The target is a bacterial type II toxin-antitoxin system HicA family toxin.

Target sequence: MKLLEQAGAVFDREGRGDHIIYKREVGGKLLKAPVLESKKELPPEYSLMVFKQLGITDDEINKLVSP

Starting minibinder sequence: GEEEEEEDEDFITSFEFAFSLLIEDPGRNVRRFVRSIAEYFAAMLSRREFERILRRAYERMKRRLSGRELERLERDYEAFRRAFARL

A model of the two together, with the target as the first chain:
Amino acid sequence: MKLLEQAGAVFDREGRGDHIIYKREVGGKLLKAPVLESKKELPPEYSLMVFKQLGITDDEINKLVSP
Amino acid sequence: GEEEEEEDEDFITSFEFAFSLLIEDPGRNVRRFVRSIAEYFAAMLSRREFERILRRAYERMKRRLSGRELERLERDYEAFRRAFARL
């Protein structure tokens, strides 16, 4: 959750059940990804998938997790 | 309705990226990756929704792929089905 927000992803809407939709604008395109609201941390594998879905590059991820 | 189809589309897109990640990195631990993703999605989706969404993502990826990438997709799709069946 923190890394998504640090990369510029913002809350879009609540989906059905426990999931929420995050959105991020990249080059005039609006990208969206579902995540579980009830889990505070995303599994590493799911985080990577969400980053790709929101257009977050490997360089951006590396900057966020290490200086 | 239209809202349900929009939410399905977000999940279908998620699975498409999951398949793309497996194809882009053939050295990735497929079994661990697939299990982690399936467990996460199983918490968000019913059994019927999971099966429907997974199949649609697979079919969309299948249209874009050929040769060895298509062979990997076929194996990865079955891996997801097996992982979900264990849940």

None of these binders has been made or tested; the structures and binding effects are all predictions.

## Step 1: Glu7 to Asp

We begin on the binder's first helix, shortening Glu7 to Asp. The glutamate lies against the target's Gly15 and Arg16 and hydrogen-bonds to the Arg16 backbone. Judged against the starting design, the predicted hold is neither firmer nor looser. Aspartate keeps that bond and trades the packing for salt bridges to target Arg13 and Arg16, apparently an even exchange. We keep Glu7.

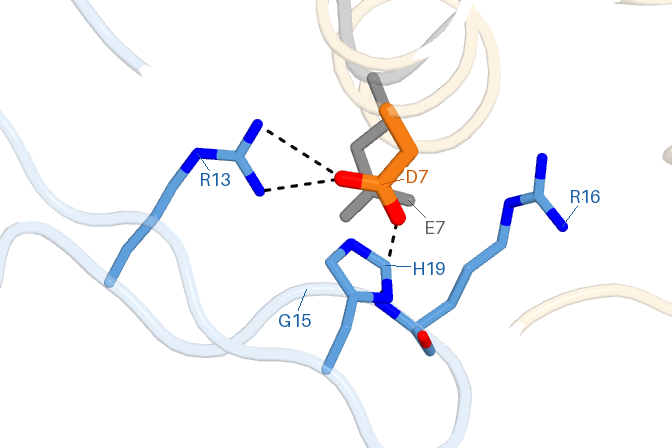
Glu7 to Asp, with the old side chain gray, the new one orange, and target Arg13, Gly15, Arg16 and His19 blue. Only one of the repeated predictions is pictured each time, with dashes for its possible hydrogen bonds; the description keeps to bonds found in a majority of the models.

## Step 2: Glu6 to Met, Asp10 to Gly

Binder Glu6 forms a salt bridge with target Lys32, while Asp10 hydrogen-bonds through its backbone to target Gln53. Replacing both seems to hurt predicted binding, so neither substitution stays. The variant cannot be placed reliably on the target, leaving us no contacts to read. Losing a charge pair could matter, as could glycine's tendency to loosen a helix.

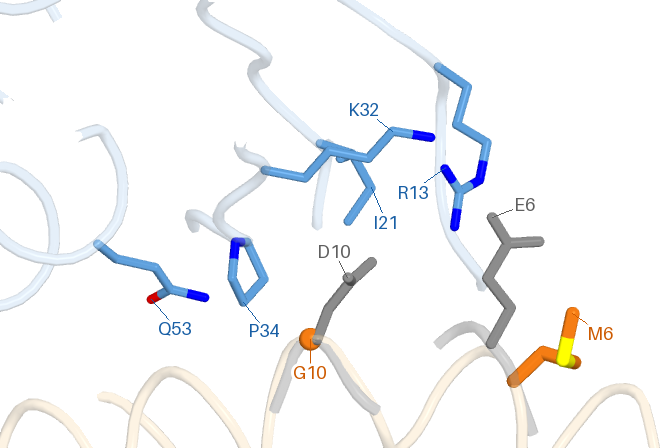
Glu6 to Met and Asp10 to Gly, overlaid on the earlier design's pose near target Lys32, Pro34 and Gln53.

## Step 3: Ile37 to Arg

On the binder's second helix, Ile37 nestles against target Glu45, Tyr46 and Met49. According to the prediction, the arginine variant binds worse than the current lead. Again, no trustworthy pose emerges. A long, charged side chain probably suits this largely nonpolar spot poorly, even with a glutamate nearby.

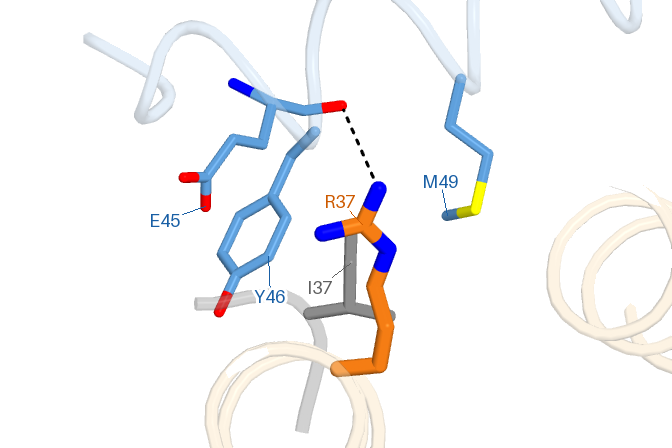
Ile37 to Arg beside target Glu45, Tyr46 and Met49.

## Step 4: Leu21 to Met

Binder Leu21 rests on the target's Leu48, Met49 and Lys52. With methionine here, the modelled hold is about as firm as before. It reaches the same three residues, suggesting that either hydrophobic side chain can do the job. Leucine stays.

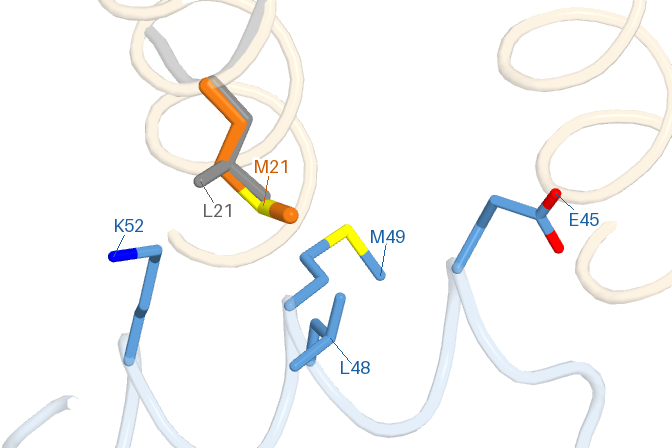
Leu21 to Met against target Leu48, Met49 and Lys52.

## Step 5: Phe11 to Gln, Ala43 to Ile

Binder Phe11 contacts target His19 and Pro34, and Ala43 contacts target Leu36. Together, these substitutions seem not to matter for predicted binding, and we leave them behind. Glutamine only grazes the ring's former partners, isoleucine still meets Leu36, and binder Met44 loses touch with target Tyr46. Both effects may be small, or they may cancel.

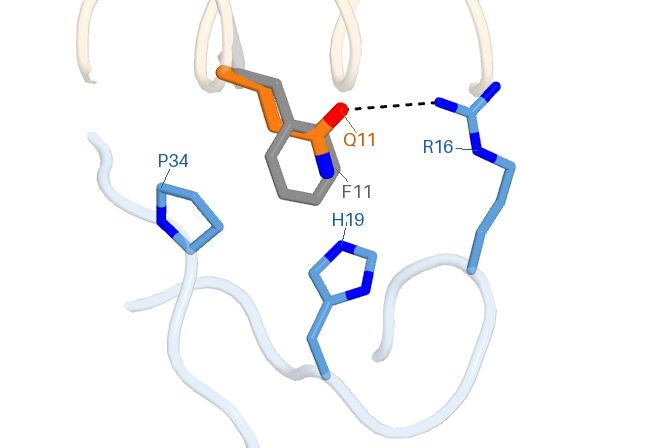
Phe11 to Gln near target Arg16, His19 and Pro34.

## Step 6: Phe17 to Ser, Phe41 to Leu

Now two binder rings go: Phe17, which leans on target Lys52 and Gln53, and Phe41, which leans on target Tyr46 and Met49. The variant is predicted to bind far better, and it becomes the current lead.

Serine keeps both neighbours, while leucine keeps only Tyr46. Binder Thr13 gains a hydrogen bond to target Gln53, and binder Met44 loses its Tyr46 contact. Perhaps smaller side chains let the helices settle more comfortably, but we cannot credit either substitution alone.

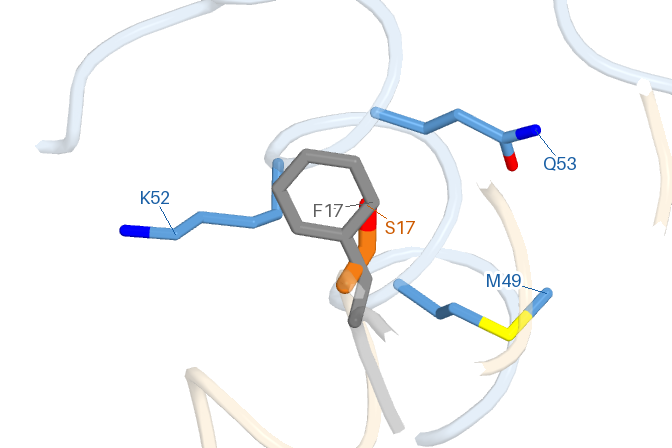
Phe17 to Ser beside target Met49, Lys52 and Gln53.

## Step 7: Asp10 to Ile

In the current lead, Asp10 has a salt bridge to target Arg13 as well as its backbone bond to Gln53. With isoleucine, the computed hold is firmer, and we carry it forward.

The backbone bond survives, and the new side chain sits against target Ile21, Lys32, Ala33 and Pro34. Binder Glu6 picks up salt bridges to target Arg13 and Lys32, although binder Tyr40 leaves target Lys39. The likely gain comes from covering a nonpolar patch while a neighbour takes over the charge pairing.

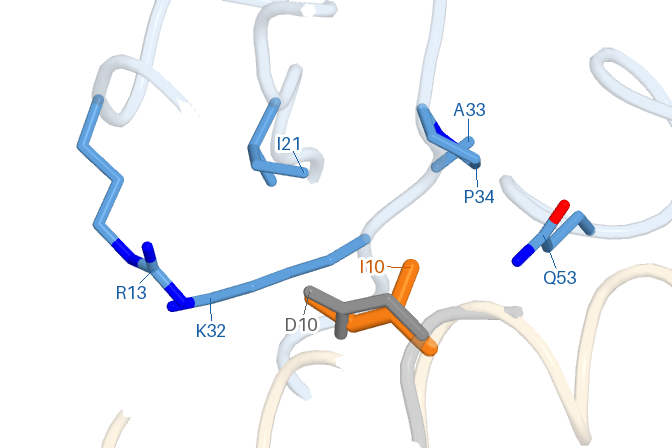
Asp10 to Ile among target Arg13, Ile21, Lys32, Ala33 and Pro34.

## Step 8: Thr13 to Gln

Binder Thr13 lies against target Gln53. Glutamine seems to make no difference to predicted binding, so threonine remains. The longer side chain finds the same single partner, and presumably its extra reach adds little.

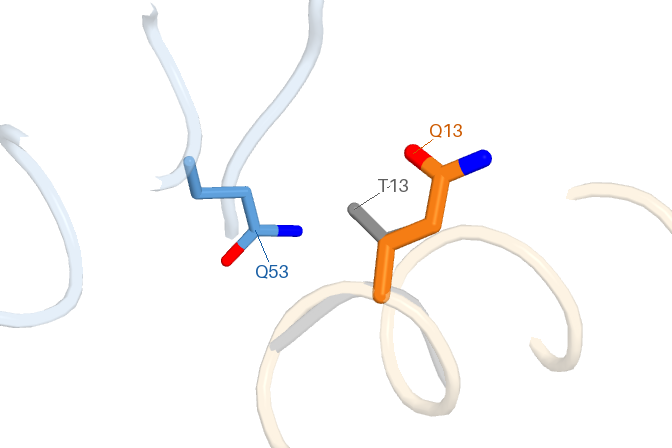
Thr13 to Gln next to target Gln53.

## Step 9: Leu41 to His

We return to binder Leu41, which touches target Tyr46. The prediction has the histidine variant binding worse than the current lead. Histidine reaches both Tyr46 and Met49 on the target, while binder Met44 loses target Pro34. Notice that an added neighbour need not help: a polar ring may be costly to bury between hydrophobic side chains.

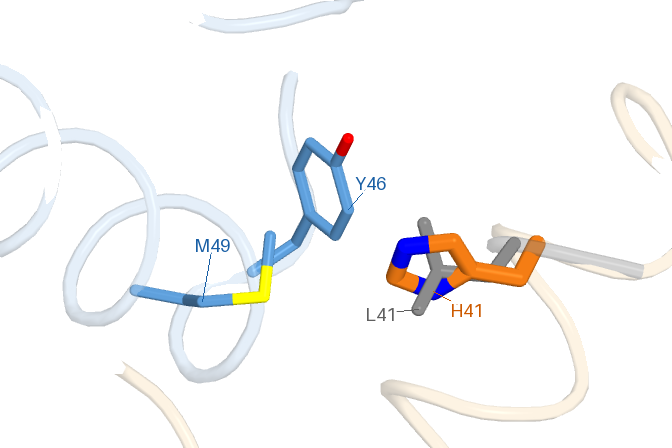
Leu41 to His against target Tyr46 and Met49.

## Step 10: Phe33 to Lys, Met44 to Ala

Binder Phe33 touches target Glu45, and Met44 spans the target's His19, Pro34, Val35, Leu36 and Tyr46. Against the current lead, this variant's predicted hold is far looser. Lysine still meets Glu45, but alanine retains only His19. The salt bridge from binder Glu24 to target Lys52 also goes. The space left by methionine is a plausible cause, though the pair does not isolate it.

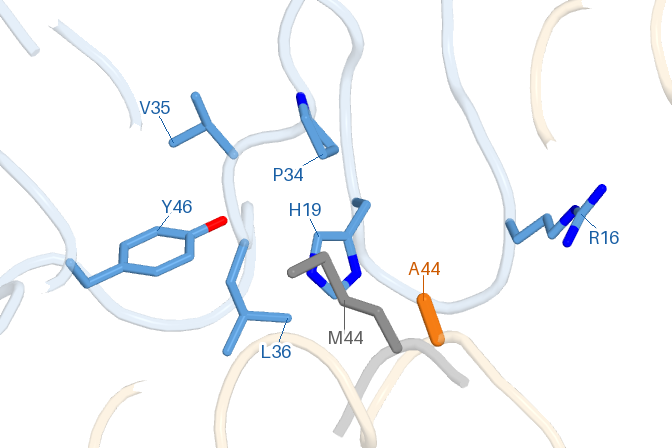
Met44 to Ala amid target His19, Pro34, Val35, Leu36 and Tyr46.

## Step 11: Tyr40 to Trp

Binder Tyr40 hydrogen-bonds to the backbone of target Leu36 and fits against Leu36, Leu42, Pro43 and Tyr46. Tryptophan seems to hurt predicted binding badly. It keeps those neighbours without the hydrogen bond, and binder Ala43 loses contact with Leu36. The bulkier ring may disturb the local fit while offering no polar interaction in return.

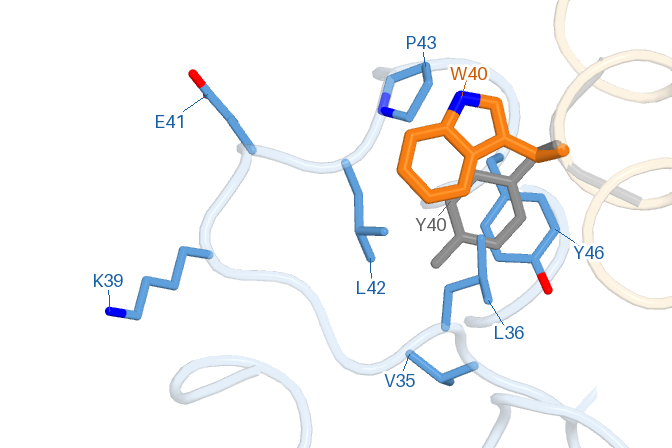
Tyr40 to Trp beside target Leu36, Leu42, Pro43 and Tyr46.

## Step 12: Glu6 to Tyr, Tyr40 to Leu

That same tyrosine now changes along with binder Glu6, which pairs with target Arg13 and Lys32. This variant is expected to bind worse than the current lead. Tyr6 hydrogen-bonds to Lys32, but the salt bridges are gone. Leu40 contacts target Leu36, Lys39, Pro43 and Tyr46 without the backbone bond. Poorly compensated polar losses at either site could be responsible.

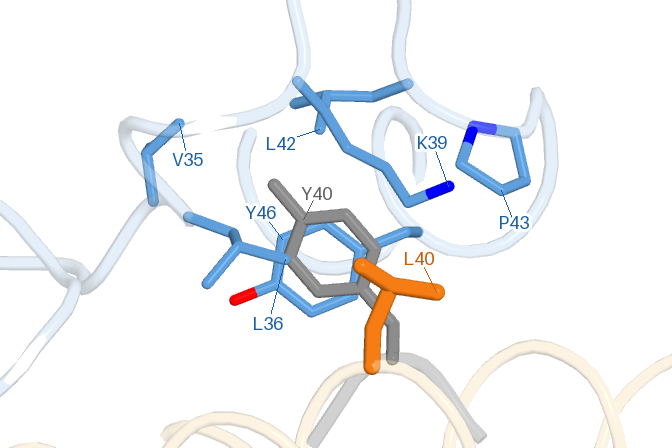
Tyr40 to Leu near target Leu36, Lys39, Pro43 and Tyr46.

## Step 13: Glu7 to Tyr, Ala18 to Ile

Binder Glu7 now makes salt bridges to target Arg13 and Arg16, plus hydrogen bonds to His19 and the Arg16 backbone. Binder Ala18 touches target Met49. After both substitutions, the modelled hold is much looser.

Tyrosine preserves the hydrogen bonds but loses the salt bridges, and binder Asp8 loses its own bridge to Arg16. Isoleucine still touches Met49, but binder Leu21 no longer does. Lost charge pairing, crowding, or both may be at work.

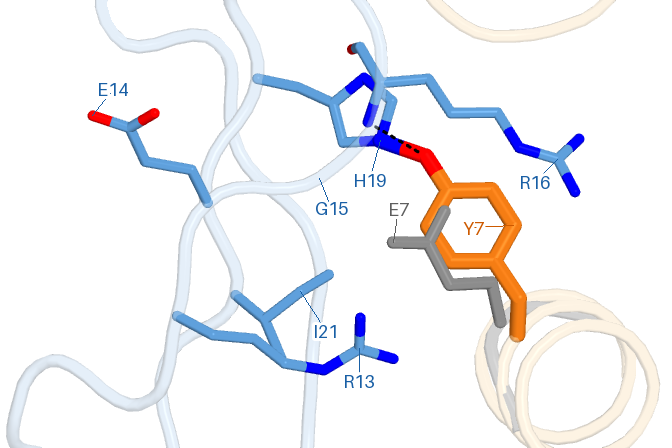
Glu7 to Tyr among target Arg13, Gly15, Arg16 and His19.

## Step 14: Ser17 to Glu, Tyr40 to Arg

Binder Ser17 sits against target Lys52 and Gln53, while Tyr40 has its backbone bond to target Leu36 and the surrounding packing. This pair appears to damage predicted binding severely. Glutamate keeps serine's neighbours, but arginine holds only target Pro43 and Tyr46, and binder Glu7 and Glu24 each lose a salt bridge. A positive charge near target Lys39 may be part of the problem.

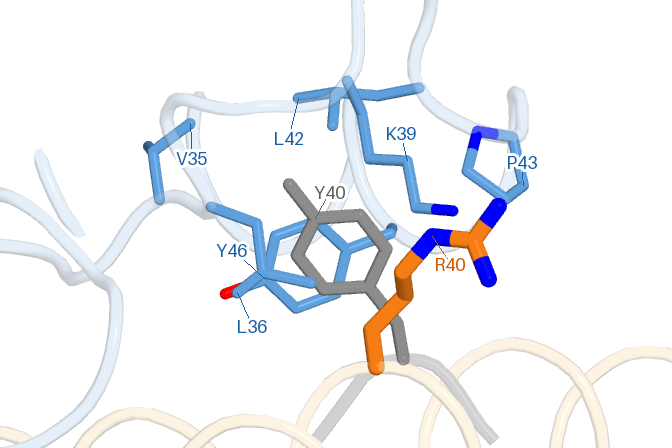
Tyr40 to Arg near target Leu36, Lys39, Pro43 and Tyr46.

## Step 15: Thr13 to Ala, Glu49 to Pro

Binder Thr13 touches target Gln53, and Glu49, on the binder's third helix, pairs with target Arg16. According to the prediction, this variant binds much like the current lead, which we keep. Alanine still reaches Gln53, proline makes no lasting contact, and binder Glu7 and Asp8 lose their bridges to Arg16. The contacts don't explain why this costs so little.

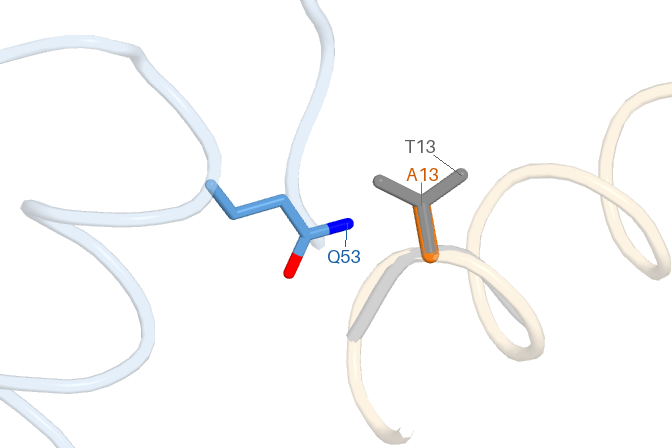
Thr13 to Ala next to target Gln53.

## Step 16: Tyr40 to Glu, Glu49 to Asp

Here we replace binder Tyr40, with its contacts to target Leu36, Leu42, Pro43 and Tyr46, and shorten Glu49, a partner of target Arg16. The predicted hold is firmer, and this becomes the current lead.

Glu40 gives up the backbone bond but forms a salt bridge with target Lys39 while still touching Pro43 and Tyr46. Asp49 only brushes Arg16, which binder Glu4 now contacts. The new charge pair plausibly outweighs the lost ring, though the two substitutions share the credit.

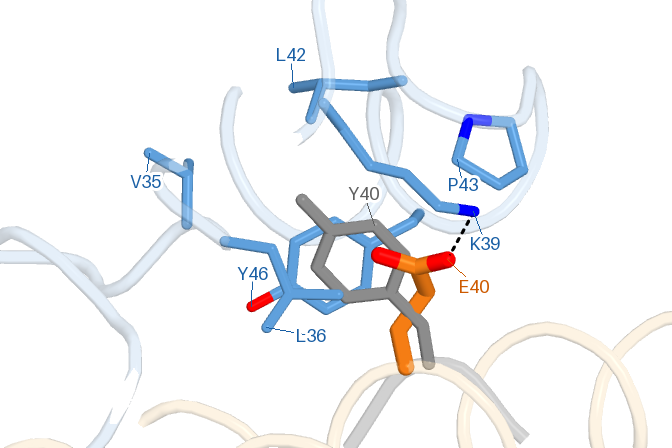
Tyr40 to Glu beside target Leu36, Lys39, Pro43 and Tyr46.

## Step 17: Glu7 to Asp

In this lead, Glu7 contacts target Gly15, hydrogen-bonds to His19, and engages both the charge and backbone of Arg16. Shortening it seems not to matter for computed binding, so glutamate stays. Aspartate exchanges all those contacts for a salt bridge to target Arg13, while binder Glu4 forms one with Arg16. Neighbouring acids can apparently cover for one another.

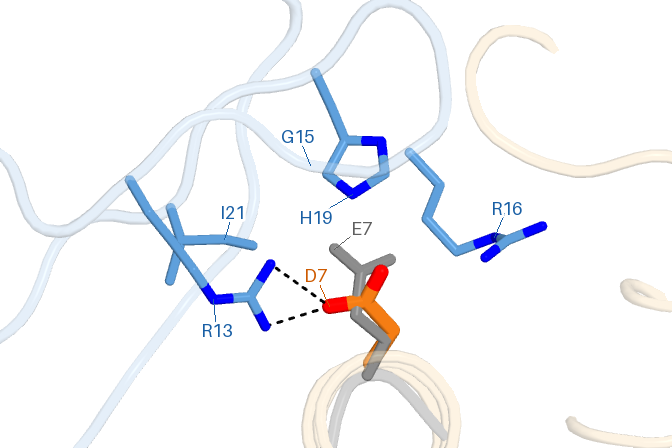
Glu7 to Asp among target Arg13, Gly15, Arg16 and His19.

## Step 18: Thr13 to Gln, Glu51 to Ala

Binder Thr13 rests on target Gln53, whereas binder Glu51 has no persistent partner on the target. The variant is predicted to bind about as well as the current lead, and neither substitution is kept. Glutamine meets Gln53 and alanine stays unengaged, consistent with an interface that has hardly changed.

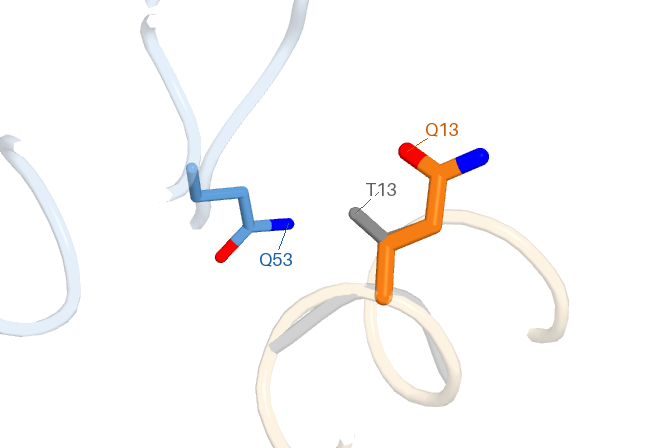
Thr13 to Gln alongside target Gln53.

## What the predictions favor

The best design is the one from step 16, predicted to bind far better than the start, with a confidently modelled interface. It carries Asp10 to Ile, Phe17 to Ser, Tyr40 to Glu, Phe41 to Leu and Glu49 to Asp.

Final sequence: GEEEEEEDEIFITSFESAFSLLIEDPGRNVRRFVRSIAEELAAMLSRRDFERILRRAYERMKRRLSGRELERLERDYEAFRRAFARL

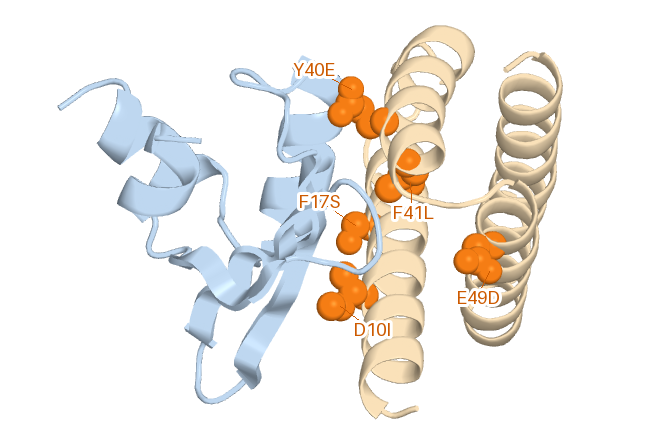
The final complex, with the target pale blue, the binder pale orange, and side chains that differ from the start as orange spheres.

So what does this target want? The predictions favor a hydrophobic centre. Binder Ile10 covers the patch around target Ile21 and Pro34, and is the one gain traced to a single substitution. Binder Ala18, Leu21, Ile37 and Leu41 cover the target helix bearing Tyr46 and Met49, while binder Met44 reaches across to target His19 and Leu36. Serine at 17 and leucine at 41 are together much preferred to two phenylalanines.

Around that centre, the predictions favor complementary charges: acids at binder positions 6, 7 and 8 for target Arg13, Arg16 and Lys32, at 24 for Lys52, and at 40 for Lys39. Binder position 13 is forgiving, 7 accepts either acid, and 21 accepts methionine.

They argue against arginine at 37, histidine at 41 and tryptophan at 40. Less certainly, because these substitutions come in pairs, they also discourage putting glycine at 10, placing leucine or arginine at 40, trimming Met44, and removing the acids at 6 and 7.